The target is a DUF2750 domain-containing protein from Photobacterium: MTKLTADIQANKDLFVTDTQETRIVWGLCNEEGDWLSVESSEFEESEVMPFWSTEADAKVQCEEEWAEFTPTEVPLDVFLEDWMITLSEDEVLVGLNWNSSLEGTETEATNVAKLYL

The starting binder is an antibody Fv: VH: EVQLLESGGGLVQPGGSLRLSCAASGFSINTLILSWVRQAPGKGLEWVSSIKRVGDRTYYADSVKGRFTISRDNSKNTLYLQMNSLRAEDTAVYYCARRILGYTPDSPNRDVWGQGTTVTVSS VL: QAVLTQPASLSASPGASASLTCTLRSGISVDDKHIYWYQQKPGSPPQYLLRYSSVSIKQQGSGVPSRFSGSKDASANAGILLISGLQSEDEADYYCMIVHKLQLVFGGGTKLTVL

The site is acidic, with carboxylates such as D34, E47, D82, E89 and D90 alongside the hydrophobic M49, W83 and L87. In the starting design, CDR-H2 faces target E45 and E47, CDR-H3 reaches the hydrophobic residues, and the light chain lies along the target's helical stretch from V78 to D90. Binder residues carry a VH or VL label, unlabelled residues belong to the target, and numbering is sequential along each chain. All structures and binding outcomes here are computational predictions, not assay results.

The mutant combining VH I33R/V54D with VL L102K is predicted to bind more loosely than the running best, which at this point is the starting design. VH R33 and VL K102 form salt bridges with D90 and E91, respectively, but VH D54 gives up the valine's packing against E39 and E47. An aspartate facing glutamates is a plausible culprit, although the replacements are not tested separately.

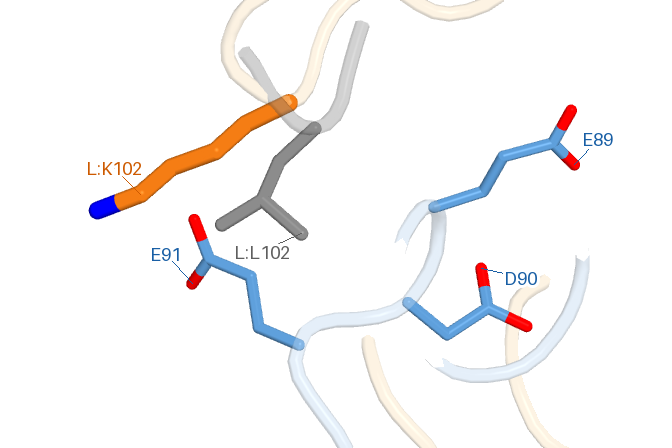
VL L102K beside target E89, D90 and E91, with the old side chain gray, the new one orange and target residues blue. Throughout, dashed lines are the polar contacts of just the one model drawn; the text goes by what most predictions agree on, which may be fewer bonds.

Swap in VH R57I/R99E and the modelled binder ends up far weaker. VH I57 still rests against E45 but cannot supply the arginine's salt bridge or hydrogen bond. VH R99 pairs with E89 and D90, whereas glutamate puts a negative charge next to D90, probably turning attraction into repulsion.

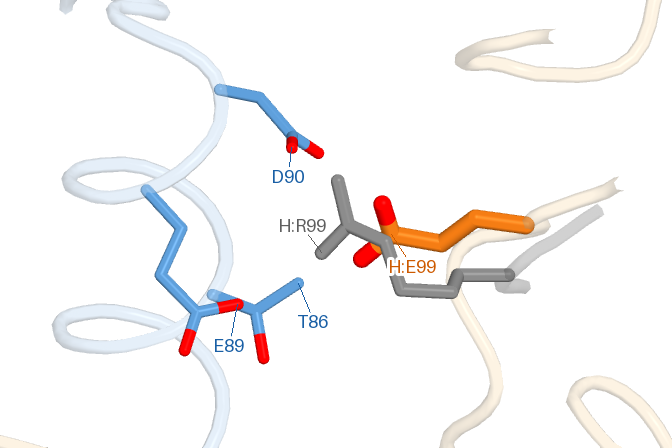
VH R99E with target T86, E89 and D90.

The binding prediction for VH R53S/R99Y with VL S56H is a loss. VH R53 hydrogen-bonds to S37 and the W35 backbone and pairs with E47, and the short serine keeps none of this. VH Y99 likewise finds no lasting partner, while VL position 56 only grazes E81 with either side chain. The missing arginines are the likely cause.

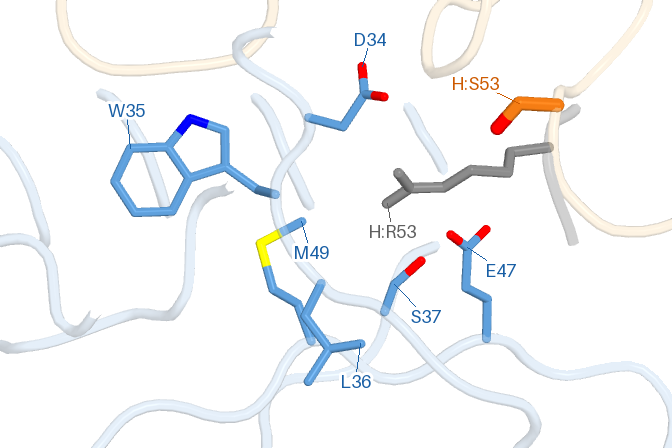
VH R53S with target W35, S37, E47 and their neighbours.

VH L101I alone is expected to loosen binding relative to the running best. The leucine nestles among M49, W83, T86 and L87, whereas isoleucine merely brushes D90. These side chains are the same size, but isoleucine branches closer to the backbone, which suggests that this patch depends on shape as well as hydrophobicity.

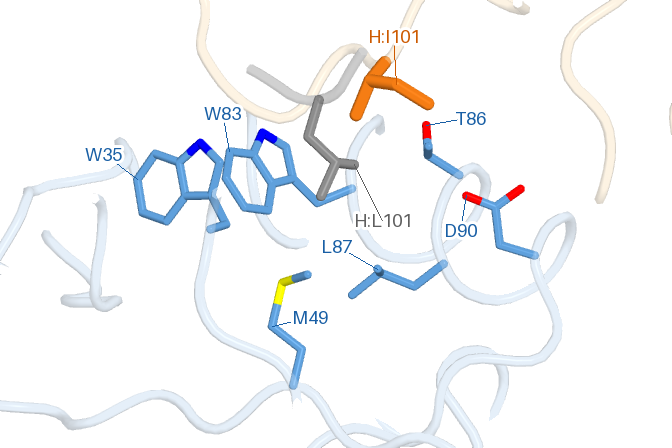
VH L101I with target M49, W83, T86, L87 and D90.

Put in VL S56N/L102H and predicted binding stays about level with the running best. VL N56 remains at the fringe of E81. VL H102 gives up the leucine's packing on D90 but stays against E91 and hydrogen-bonds to it, apparently an even trade. Neither replacement is carried forward.

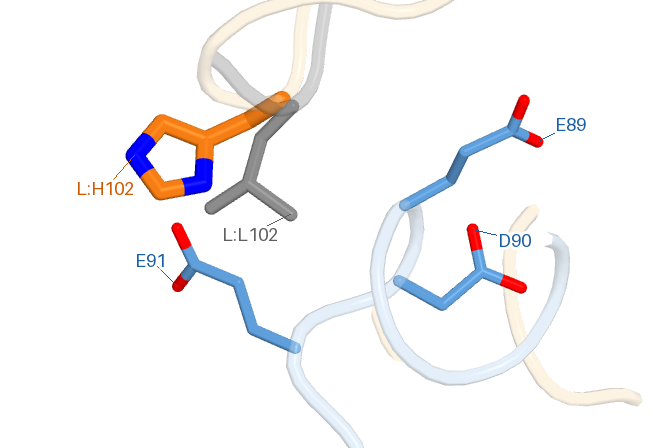
VL L102H near target E89, D90 and E91.

For VH R99W, the computed result is a large loss. The salt bridges to E89 and D90 disappear, and tryptophan makes no stable contact in return. Hydrogen bonds from VH S28 to D34 and from VL S54 to E81 also go. This mutant isolates the position and agrees with those containing glutamate or tyrosine there: positive charge seems to matter, and bulk is no substitute.

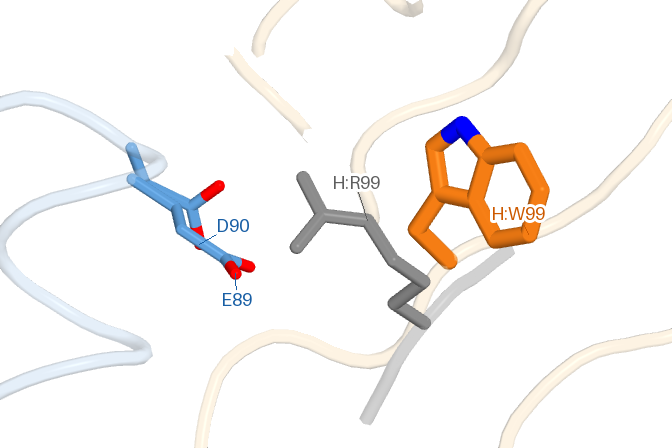
VH R99W facing target E89 and D90.

VL K101G is predicted to bind more tightly and becomes the running best. Neither lysine nor glycine holds a contact with the target here, so the effect appears indirect. Elsewhere, the backbone of VH L101 gains a hydrogen bond to T86, and VH T104 settles against W83. A smaller, more flexible residue in CDR-L3 may let CDR-H3 seat itself better.

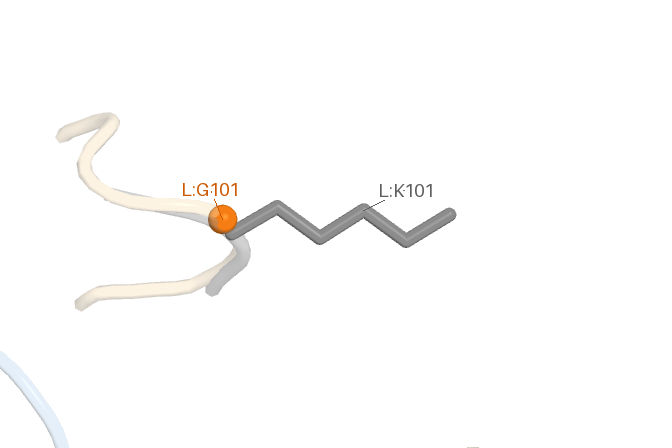
VL K101G, with no target residue close enough to be drawn.

Add VH K52R/I100R and VL S53T, and the modelled binder comes out stronger, making this the running best. VH I100 scarcely reaches T86, but arginine forms a salt bridge with D34 and hydrogen-bonds to the backbone of E32 and G33. VH R52 exchanges the lysine's hydrogen bonds to the D90 and E91 backbone for salt bridges with E47 and D90, while VL T53 loses the serine's bond to the E81 backbone. The salt bridges from VH R53 to E47 and from VH R99 to E89 also lapse. The added grip on the D34 loop may outweigh these costs, though this mutant cannot apportion the credit.

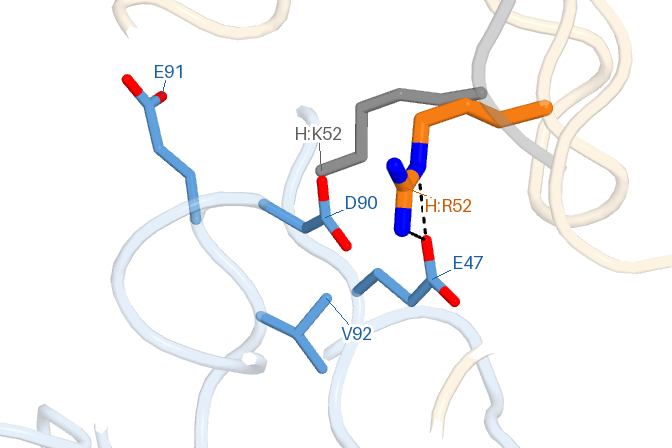
VH K52R with target E47, D90, E91 and V92.

The prediction for VH S28T/R57T is a loss of binding. VH position 28 is peripheral before and after, skimming E32 and then D34. VH R57, however, pairs with E39 and lies against E45 in the running best, and threonine does neither. As with the earlier isoleucine, a short, neutral side chain seems poorly suited to these glutamates.

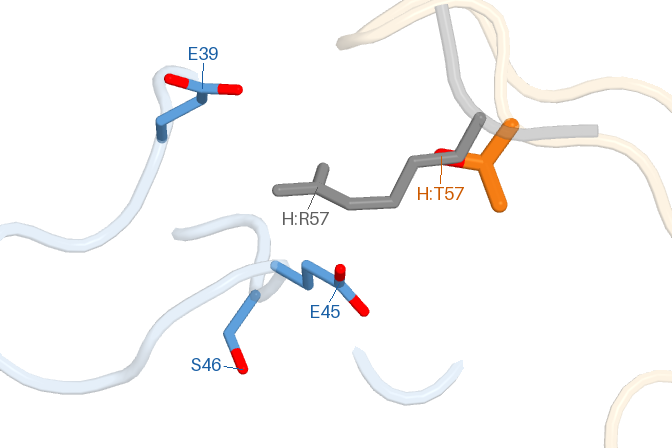
VH R57T near target E39, E45 and S46.

The reversion VH R52K is computed to be on par with the running best, which keeps its arginine. Lysine returns to the backbone of D90 and E91 in place of the salt bridges with E47 and D90, and VH R53 picks up E47 again. Either basic residue therefore serves, suggesting that the earlier gain owes more to VH I100R or VL S53T. Of those, the contacts point to VH I100R.

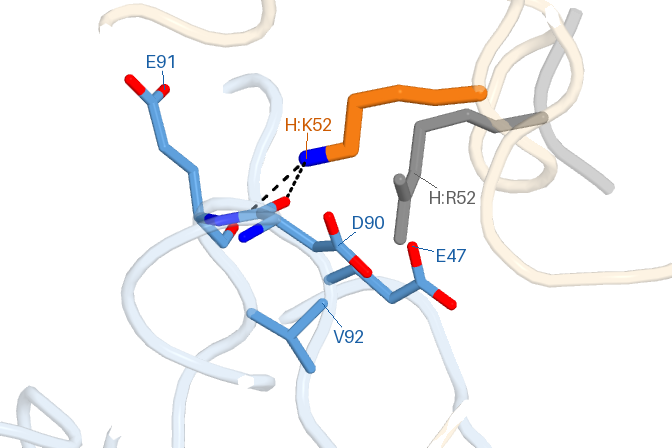
VH R52K with target E47, D90, E91 and V92.

Swap in VH T31R with VL R51Y and predicted binding weakens. VH R31 trades the threonine's hydrogen bond to D34 for packing against D34 and F69 and a salt bridge with E68. In the framework, VL Y51 offers D82 a hydrogen bond where arginine makes a salt bridge. Either replacement could be responsible, and a new charge pair in one place need not make up for contacts lost in another.

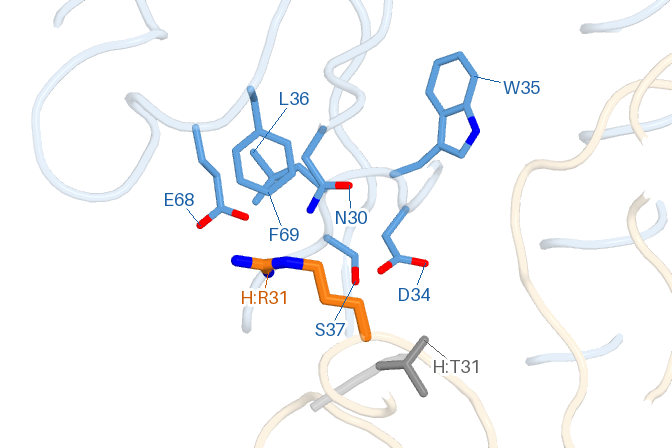
VH T31R with target D34, E68, F69 and nearby residues.

The computed call for VL V99I/L102G is a gain, and both replacements join the running best. VL I99 leans on E89 much as valine does. VL G102 gives up the leucine's packing against D90 and E91, but its backbone and that of VL G101 now hydrogen-bond to the backbone of E89. Adjacent glycines probably let the loop approach more closely, although a contribution from the isoleucine cannot be excluded.

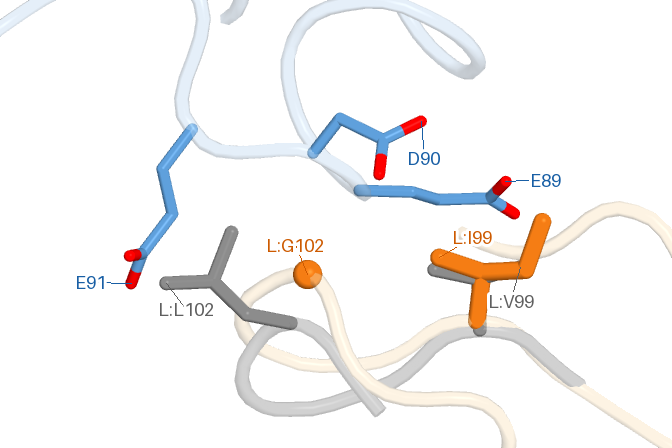
VL V99I/L102G beside target E89, D90 and E91.

VH Y103T with VL I99V/G101N is expected to bind less tightly than the running best. VH T103 keeps a hydrogen bond to D82 but lacks the aromatic ring's packing there. VL V99 still contacts E89, whereas VL N101 loses the backbone bond to it. The salt bridge from VH R100 to D34 is among others that disappear, so the cost may be spread across the interface.

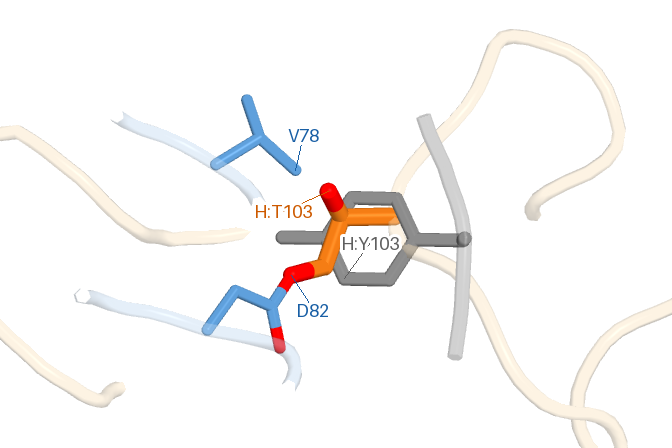
VH Y103T with target V78 and D82, the old binder laid onto the new pose.

Introduce VH T31R/R100Q with VL T53E and the modelled binder is far weaker. VH Q100 only skims G33 and W35, losing the arginine's hold on D34 and the E32 backbone. VH R31 again replaces a hydrogen bond to D34 with packing, and VL E53 loses even the threonine's light contact with E81 and I85. A looser hold on the D34 loop and an added acid near an acidic helix could both contribute.

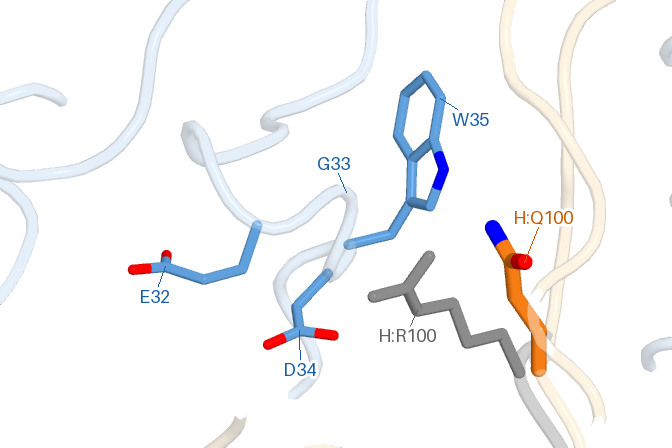
VH R100Q with target E32, G33, D34 and W35.

The binding prediction for VH I33M with VL R51S is a large loss. VH position 33 hardly engages D90 with either residue, but VL S51 abandons the salt bridge to D82. VH T31 and VH R100 also lose their bonds to D34. Together with the tyrosine mutant, this suggests that VL R51 matters, though it is never replaced alone.

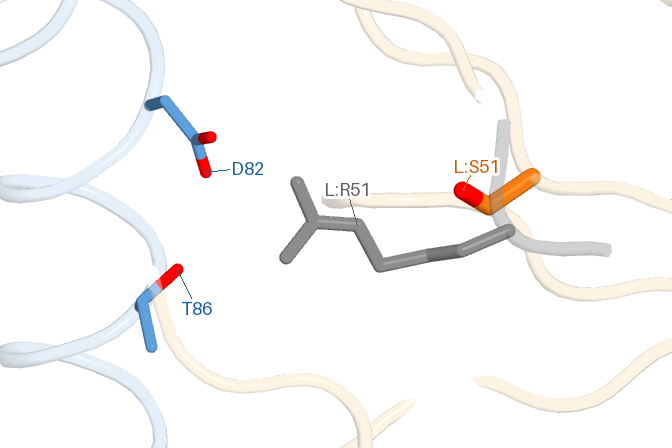
VL R51S near target D82 and T86.

The overall best carries VH K52R/I100R and VL S53T/V99I/K101G/L102G. It is predicted to bind far better than the starting design, and its interface is modelled with confidence.

Its sequence is: VH: EVQLLESGGGLVQPGGSLRLSCAASGFSINTLILSWVRQAPGKGLEWVSSIRRVGDRTYYADSVKGRFTISRDNSKNTLYLQMNSLRAEDTAVYYCARRRLGYTPDSPNRDVWGQGTTVTVSS VL: QAVLTQPASLSASPGASASLTCTLRSGISVDDKHIYWYQQKPGSPPQYLLRYTSVSIKQQGSGVPSRFSGSKDASANAGILLISGLQSEDEADYYCMIIHGGQLVFGGGTKLTVL

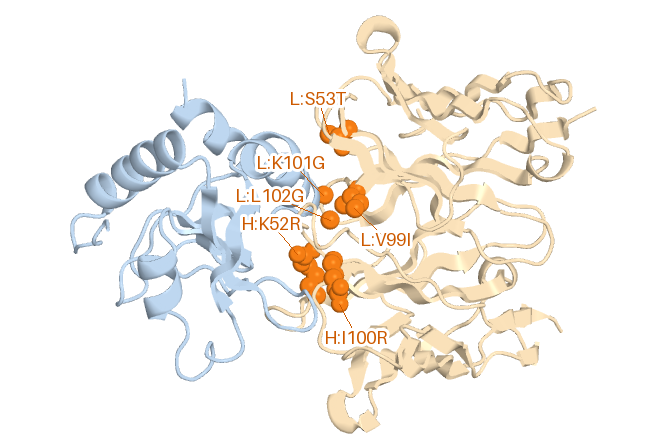
The whole final complex, with the target pale blue, the binder pale orange and the side chains that differ from the start as orange spheres.

Against this target, the predictions favor positive side chains placed at particular carboxylates. The clearest case is VH R99 at D90. Combined mutants also support VH R100 at D34, VH R57 near E39 and E45, VL R51 at D82 and keeping VH R53, while VH position 52 accepts arginine or lysine. They favor leucine at VH position 101 against M49, and glycines at VL positions 101 and 102, where the backbone meets E89. VH T31 and VH Y103 appear worth retaining for their contacts with D34 and D82, respectively. VL H34 lies closely along the target helix, but no mutant tests it.

The predictions argue against exchanging the interface arginines for neutral residues, changing the branching of VH L101 and, less directly, adding acids opposite this acidic surface. Nor do they reward positive charge everywhere: mutants with new salt bridges can still lose, and replacing the unengaged VL K101 with glycine improves predicted binding.